The target is an HTH luxR-type domain-containing protein from Desulfuromonadales, possibly a single domain of it.

Target sequence: MSVNLVIFGRTYLFAEGLARLLSDSVNYQIVGIACDDDDMKALLRKNNIDIVVTDHPECCSLLEAVLGTGHPKILLLSDNDKNPLLYDELKEMISKGLAGIMPKMGDSQLLKKAILKLQSGEFWIDHKTIGSILTNFNQEQKKISLTKKEKEILKYVCSGESNKSIAEKLFISEQTVKSHCNHLFKKFGVPNRMKLAIIAAKFTATSTHKSNLSTNGQLQ

Starting nanobody, numbered sequentially along the chain: QVKLQESGGGLVQPGESLTLSCAVSVRSFILLDFGWYRQAPGKQREMVASITLNGITNYLDSVKGRFTVSRDNTKNTVKLQMNSLKPEDTAIYYCNAESLLVREAGDYWGQGTQVTVSS

In silico complex, binder last:
């Protein structure tokens, strides 16, 4: 079965190069090339598209905005060596339909393999790119600096304590507890208390894993 | 700008073969899909064959097995091999190109070449 591809490139030269590289197979066909958002929107309205190959990191947001959650699968070619993706950025892209990511540097056989994997419904990420993302994730975890008060509050939040209970235990006002929780939401990039507890369990587990592999508590 | 020049038409007997060629002249590199169309006197223009950049072909049912479209991306030429020609194949044959670049959407057409198959 032939797969309909669109190339959404930042420059025409790059997009033309990709099209030439991808022209030697009948397993997929290039049905359009766009280099800006308006042209991409026009392609989306006129064509039945299975896969978008792009070096535009905003492609996932664009396709979601135009087509919703049933949009084409997206393969992102990334300059990860120069502009490393953060773990949270990758997570957001996956939630918006990213189906694969690989280096922009051209191993054409790897690119063709990735397209076939996306066609089969698999997620594709090359080993170099995942290694870089995991390294960045570990560095981001190390950069979260908590005050003593924030650590105490985080401990009680993970235990399921109410703000009132925390305030009583720490001899501070409930309003002060709310303020500290809001700062914790910002530091961890989470929207609410439930998400804070989930992320904090991962943060605590990551630190414990580094120092002692055999000691794990159950966290909530 | 894309310019298309057809050649290879002529007068032939039924059952004979012709090869049409379309030379494609471009100022800058443009990725194109190609088609051959024909128009007989008093008839609507119809697509006869098409070929994509990836080499995927389509044919009008009445010419399947007799006509073969091909492209040479290094010489920028498109060919239509026409075998077992019939009087009903008599028409002006046009080369058509369509750009894959959305900003340059639109069709490019050659001047046409006459194919006449004696009755």
């Amino acid at each position: 079965m032939s797969v309909n591809l669109v190339i959404f490139g930042r420059t025409y030269l790059f997009a033309e190069g990709l099209a030439r590289l991808l022209s030697d197979s009948v397993n997929y066909q290039i049905v359009g090339i766009a280099c800006d958002d308006d042209d991409m929107k026009a392609l989306l309205r006129k064509n039945n598209i299975d896969i978008v190959v792009t070096d535009h990191p905003e492609c996932c947001s664009l396709l979601e905005a135009v087509l919703g959650t049933g949009h084409p699968k997206i393969l992102l070619l990334s300059d990860n060596d120069k502009n490393p993706l953060l773990y949270d950025e990758l997570k957001e892209m996956i939630s918006k339909g990213l189906a694969g990511i690989m280096p922009k540097m051209g191993d054409s056989q790897l690119l063709k393999k990735a397209i076939l994997k996306l066609q089969s419904g698999e997620f594709w990420i090359d080993h170099k790119t995942i290694g870089s993302i995991l390294t960045n994730f570990n560095q981001e975890q190390k950069k979260i600096s908590l005050t003593k008060k924030e650590k105490e509050i985080l401990k009680y939040v993970c235990s399921g304590e109410s703000n009132k209970s925390i305030a009583e235990k720490l001899f501070i006002s409930e309003q002060t507890v709310k303020s500290h929780c809001n700062h914790l939401f910002k530091k961890f990039g989470v929207p609410n208390r439930m998400k804070l507890a989930i992320i904090a369990a991962k943060f605590t587990a990551t630190s414990t894993h580094k120092s002692n592999l055999s000691t794990n508590g159950q966290l909530q | 700008q894309v310019k298309l020049q057809e050649s290879g038409g002529g007068l032939v007997q039924p059952g004979e073969s012709l090869t049409l060629s379309c030379a494609v002249s471009v100022r800058s590199f443009i990725l194109l899909d190609f088609g051959w169309y024909r128009q007989a006197p008093g008839k609507q223009r119809e697509m006869v064959a098409s070929i994509t950049l990836n080499g995927i072909t389509n044919y009008l049912d009445s010419v399947k097995g007799r006509f073969t479209v091909s492209r040479d991306n290094t010489k920028n030429t498109v060919k239509l091999q026409m075998n077992s020609l019939k009087p009903e194949d008599t028409a002006i044959y046009y080369c058509n190109a369509e750009s894959l670049l959305v900003r340059e959407a639109g069709d490019y057409w050659g001047q046409g070449t006459q194919v006449t198959v004696s009755s």

The structures and binding effects described here all come from computation, not from measurement.

## Mutant 1: position 103

The substitution is R to K at position 103 in CDR3, where the binder's arginine forms salt bridges with target D36 and D39. It is predicted to be harmless but brings no gain, so the starting design remains the parent sequence. Lysine keeps the positive charge and the bridge to D36, which suggests that the lost bridge to D39 matters little.

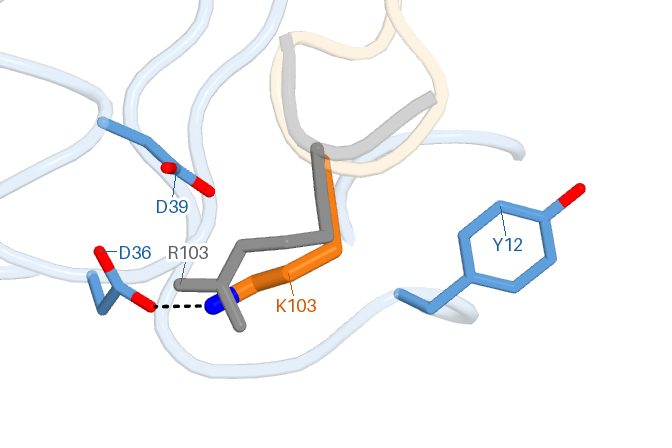
R to K at position 103 beside target Y12, D36 and D39, with the old side chain gray, the new one orange and target residues blue. Throughout, dashed lines are the polar contacts of just the one model drawn; some don't hold up in repeat predictions, and the text doesn't count them.

## Mutant 2: positions 29, 53 and 54

This mutant combines F to M at position 29, L to M at 53 and N to S at 54. Binder F29 has no lasting target contact, and L53 lies against target S23 and I30. Binder N54 hydrogen-bonds to the target backbone at L22, S25, Y28 and I30 while touching S23 and Q29.

Predicted binding is much weaker, with no reliable placement of the nanobody, and the parent stays. Serine is shorter than asparagine and lacks its amide, so it probably cannot sustain those hydrogen bonds, although the methionines may share the blame.

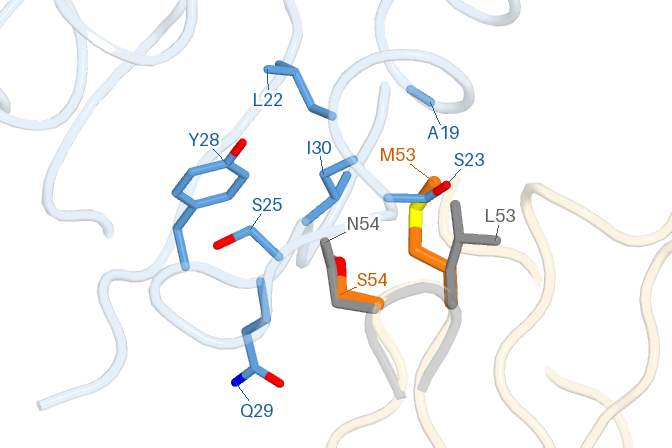
N to S at 54 and L to M at 53, near target L22, S23, S25, Y28 and I30.

## Mutant 3: positions 54 and 103

N to F at position 54 replaces the amide that bonds to the target backbone, while R to K at 103 alters the partner of target D36 and D39. The pair is predicted to be severely damaging, gives no dependable complex and is dropped. Since the lysine was tolerated alone, phenylalanine is the likely cause: its bulky ring cannot make the asparagine's hydrogen bonds.

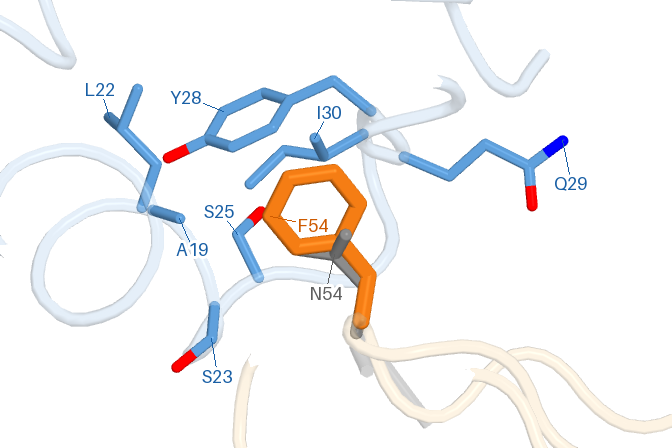
N to F at 54 among target L22, S25, Y28 and I30.

## Mutant 4: positions 29, 31 and 101

The substitutions are F to Y at position 29, L to P at 31 and L to N at 101. In the parent, F29 makes no consistent contact, L31 touches target E16 and I33, and L101 touches target Y12 and I33.

The modelled interface improves, and this mutant becomes the parent sequence. Binder Y29 now rests on target E16 and R20, and P31 on target A19. Binder N101 keeps the leucine's contacts and adds a hydrogen bond to target E16, while L100 loses its side-chain contact with target I33. More polar groups may suit these charged helix residues, and proline may stiffen CDR1, but the contributions cannot be separated.

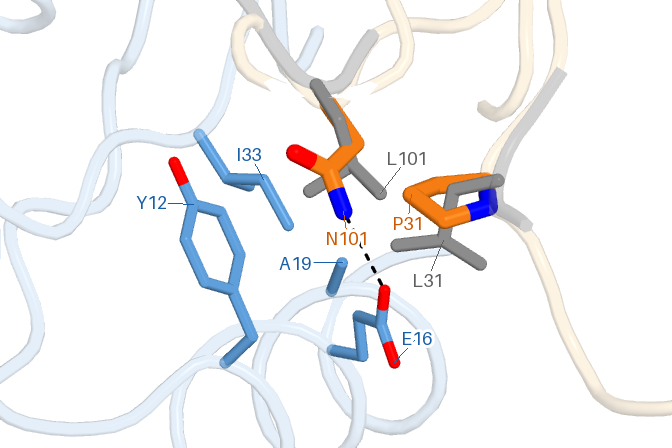
L to N at 101 and L to P at 31, with target Y12, E16, A19 and I33.

## Mutant 5: positions 100 and 103

Here L to M at position 100 accompanies R to N at 103. Binder L100 touches target I30 and V31 and forms a backbone-to-backbone hydrogen bond with target I33. In this parent, R103 lies against target Y12.

The combination is predicted to be very harmful and, lacking a trustworthy binding mode, is set aside. Flexible methionine may fit the hydrophobic strand edge less well, or the loss of positive charge may matter near an acidic surface.

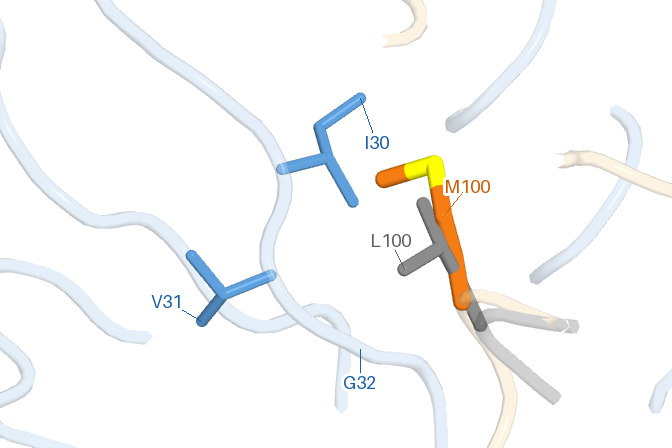
L to M at 100 beside target I30, V31 and G32.

## Mutant 6: positions 29 and 56

Y to K at position 29 replaces the ring lying on target E16 and R20, and I to H at 56 replaces a side chain touching target V26 and Q29. The modelled interface deteriorates sharply, leaving the nanobody's position uncertain, and the parent is retained. Lysine could be repelled by target R20, or polar histidine could be a poor stand-in for an aliphatic contact.

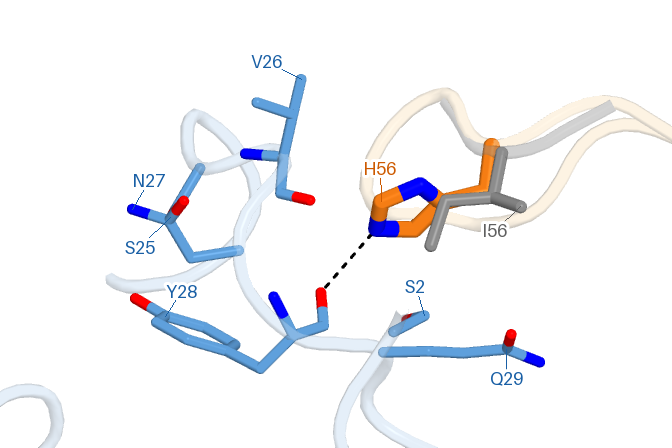
I to H at 56 near target V26, Y28 and Q29.

## Mutant 7: positions 101 and 103

This mutant carries N to H at position 101 and R to L at 103. Both original residues touch target Y12, and N101 also contacts target I33 and hydrogen-bonds to E16. Predicted binding is far weaker, no credible complex emerges, and neither substitution is kept. Histidine may be too bulky for the asparagine's place, and leucine removes a positive charge near the target's acidic residues.

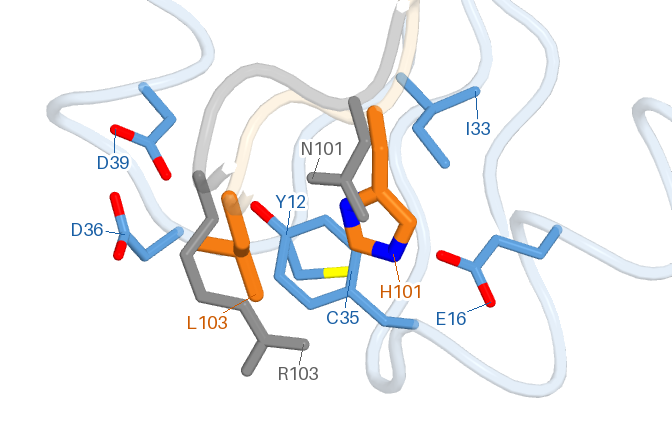
N to H at 101 and R to L at 103, with target Y12, E16, I33, D36 and D39.

## Mutant 8: positions 33 and 102

D to N at position 33 changes a binder residue with no persistent target contact. V to A at 102 shortens one that touches target D39 and L43 and pairs its backbone with that of target I33.

Together they are predicted to be advantageous, and both enter the parent sequence. Alanine keeps the valine's contacts, and binder N33 still makes none. Elsewhere, binder P31 gains target I33, L100 loses target I30, and N101 loses its hydrogen bond to target E16. These contacts do not clearly explain the gain. Less negative charge facing an acidic target, or less crowding at 102, might contribute.

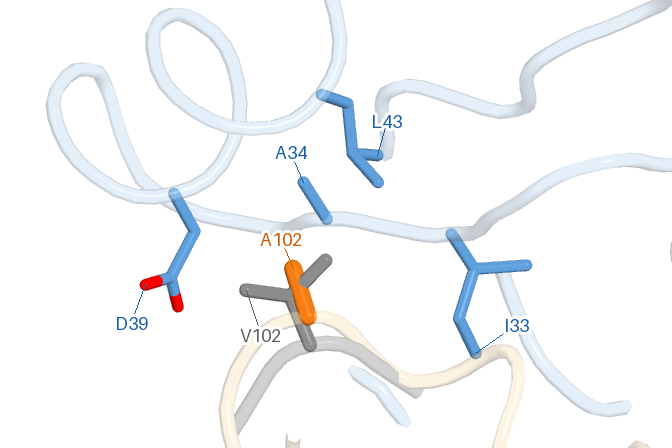
V to A at 102 beside target I33, A34, D39 and L43.

## Mutant 9: positions 29, 102 and 103

The substitutions are Y to D at position 29, A to L at 102 and R to W at 103. The tyrosine touches target E16 and R20, the alanine sits by target I33, D39 and L43, and the arginine meets target Y12.

The set is predicted to be highly damaging, yields no well-defined complex and is discarded. Leucine may crowd the backbone pairing with target I33, and the other changes make the binder more negative near acidic residues.

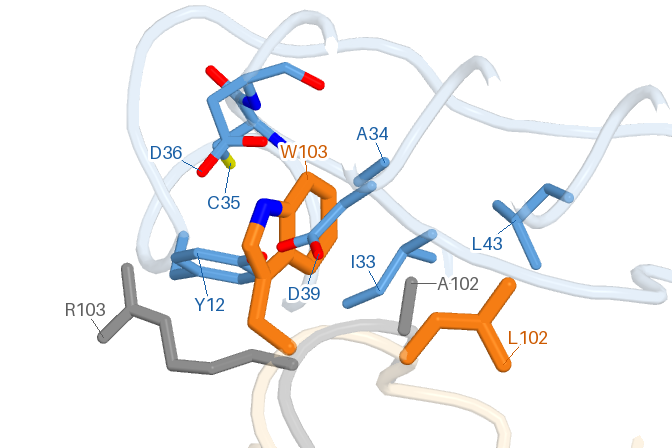
R to W at 103 and A to L at 102, near target Y12, I33, D39 and L43.

## Mutant 10: position 53

The only substitution is L to W at position 53, where leucine nestles against target A19, S23 and I30. Predicted binding is much weaker, without a convincing docked arrangement, so leucine stays. The indole ring is probably too large for this space between helix and strand, and may displace the neighbouring binder N54.

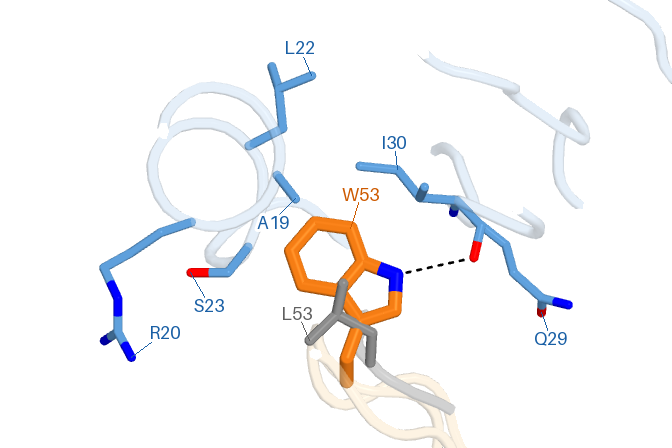
L to W at 53 among target A19, S23 and I30.

## Mutant 11: position 56

I to L at position 56 changes a side chain that now touches only target Q29. This is predicted to be helpful, and the mutant becomes the parent sequence. Leucine keeps the same partner, while binder L53 loses contact with target A19. No new contact accounts for the gain, though moving the branch point away from the backbone may let CDR2 sit more comfortably.

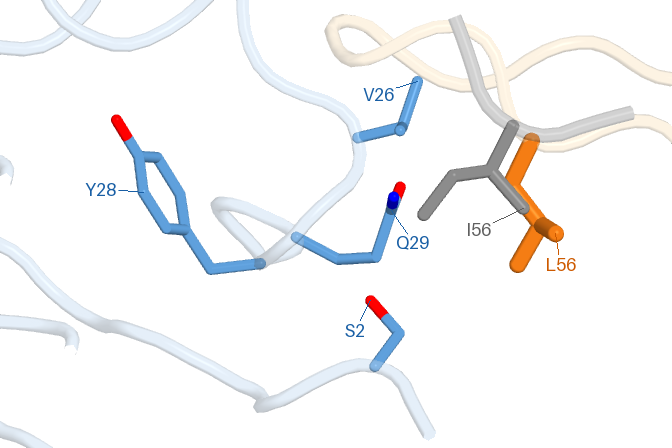
I to L at 56 near target V26, Y28 and Q29.

## Mutant 12: positions 52, 53 and 100

This mutant has T to V at position 52, L to N at 53 and L to R at 100. Binder T52 hydrogen-bonds to target Q29, L53 touches target S23 and I30, and L100 touches target V31 and pairs with the I33 backbone.

The modelled interface deteriorates greatly as the nanobody shifts, and the parent stands. Binder V52 merely touches target Q29, N53 bonds to the target I30 backbone, and R100 bonds to target Q29 while touching V31 and N47. Binder R103 gains a salt bridge to target D39. However, position 100 loses its backbone pairing, and binder N54 loses its hold on target L22 and S23. The new polar contacts apparently cannot make up for the original fit.

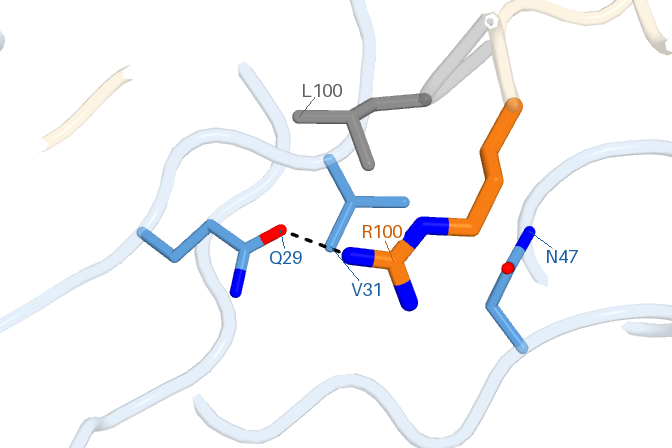
L to R at 100 with target Q29, V31 and N47.

## Mutant 13: positions 54, 56 and 100

N to Q at position 54 comes with L to M at 56 and L to I at 100. The original residues respectively bond to the target backbone between L22 and I30, touch target Q29, and contact target V31 and I33.

Conservative as they look, the substitutions are predicted to be very harmful together. The binding mode is unresolved and none is adopted. Glutamine's extra carbon may push the amide past its partners, though the other changes could also contribute.

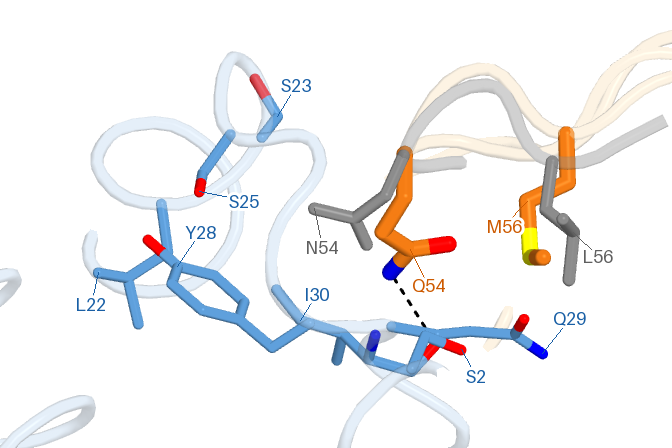
N to Q at 54 and L to M at 56, near target L22, S25, Y28, Q29 and I30.

## Mutant 14: position 103

R to K at position 103 returns, this time in a parent whose arginine rests on target Y12. Predicted binding is essentially unchanged, and arginine is retained. Lysine also touches Y12, suggesting that either long, positive side chain serves.

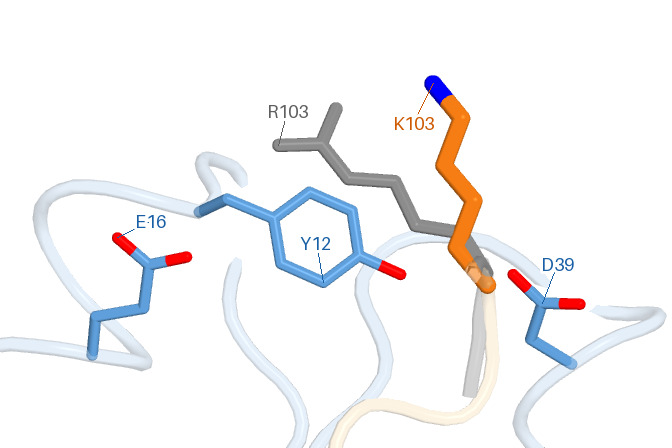
R to K at 103 beside target Y12, E16 and D39.

## Mutant 15: position 29

Y to D at position 29, now alone, removes the ring contacting target E16 and R20. It is predicted to be tolerated, with no advantage, so tyrosine stays. Aspartate sits near the like-charged target E16, but binder R27 gains a salt bridge to that glutamate, which may compensate. This points toward positions 102 and 103 as the trouble in mutant 9.

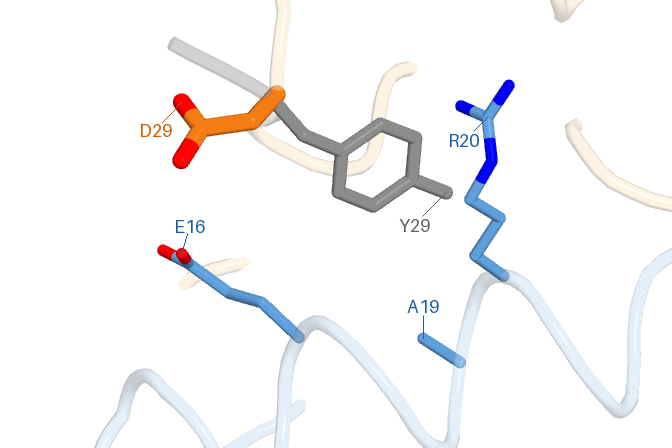
Y to D at 29 near target E16, A19 and R20.

## Mutant 16: positions 53 and 98

L to M at position 53 replaces the contact with target S23 and I30, and E to I at 98 replaces a salt-bridge partner of target K46. Predicted binding is weaker, and the parent is kept. Binder M53 trades target I30 for A19, while I98 makes no stable contact. Binder L100 regains target I30, but P31 loses target A19 and I33. Either the missing salt bridge or the rearranged packing could explain the decline.

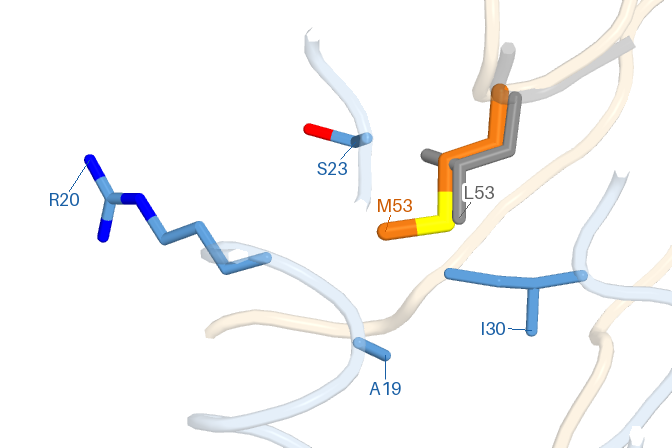
L to M at 53 with target A19, S23 and I30.

## Mutant 17: positions 54 and 103

N to K at position 54 replaces the backbone-binding amide, and R to K at 103 changes the contact with target Y12. The pair is predicted to be strongly damaging, produces no reliable complex and is not carried forward. Lysine at 103 was harmless in this parent, which implicates position 54. A long, charged side chain there probably cannot reproduce an amide that both donates and accepts hydrogen bonds.

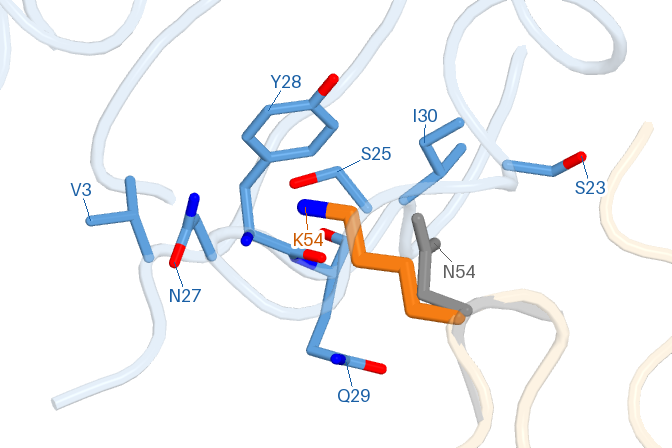
N to K at 54 among target S23, S25, Y28 and I30.

## Mutant 18: positions 31 and 98

P to K at position 31 replaces the residue touching target A19 and I33, and E to W at 98 replaces the one paired with target K46. The modelled interface deteriorates drastically, the nanobody has no settled position, and the parent remains. Lysine brings charge to a nonpolar contact and tryptophan cannot form the salt bridge, so either may be responsible.

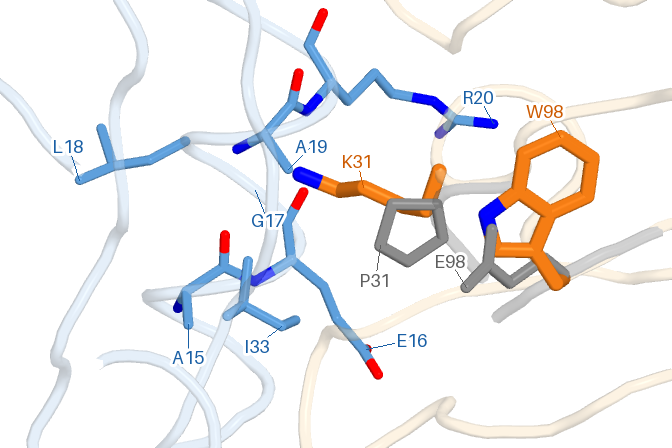
E to W at 98 and P to K at 31, with target residues including E16, A19 and I33.

## What this target wants from a binder

The best design overall is mutant 11. It carries F to Y at position 29, L to P at 31, D to N at 33, I to L at 56, L to N at 101 and V to A at 102. Its predicted binding is far stronger than the starting design's, although the modelled interface is only moderately confident.

Final sequence: QVKLQESGGGLVQPGESLTLSCAVSVRSYIPLNFGWYRQAPGKQREMVASITLNGLTNYLDSVKGRFTVSRDNTKNTVKLQMNSLKPEDTAIYYCNAESLNAREAGDYWGQGTQVTVSS

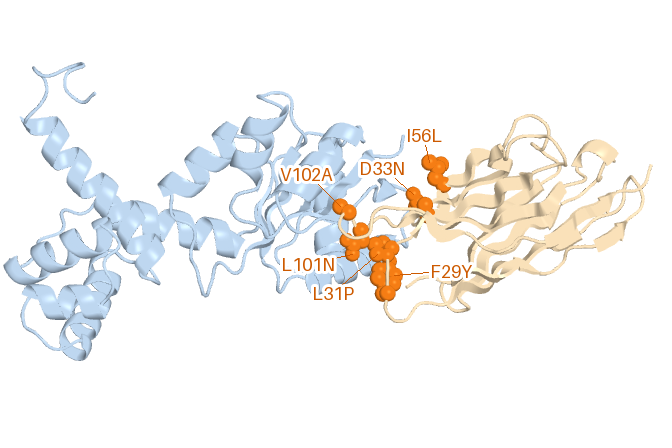
The whole final complex, with the target pale blue, the binder pale orange and side chains that differ from the start as orange spheres.

The predictions favor a binder that grips the target's backbone with both CDR2 and CDR3. In CDR2, they favor asparagine at 54, hydrogen-bonded to target L22, S25, Y28 and I30. Every mutant replacing it fares far worse, though each also has other substitutions. Around it, the preferred residues are a hydrogen-bonding threonine at 52 and leucine at 56, both against target Q29, and a medium-sized hydrophobic leucine at 53.

In CDR3, the predictions favor leucine at 100 and a small residue at 102, both pairing with the backbone of target I33. The best design also has a compact polar residue at 101, glutamate at 98 opposite target K46, and a positive side chain at 103, where arginine and lysine do about equally well. In CDR1, it has proline at 31 against target A19 and I33 and a neutral residue at 33, while position 29 accepts either tyrosine or aspartate.

The clearest things to avoid are replacing the asparagine at 54 and putting a large ring at 53. Mutants that replace the leucine at 100, enlarge 102, remove the charge at 98 or 103, or put lysine at 29 or 31 are also predicted to bind more weakly, but that evidence comes only from combined substitutions.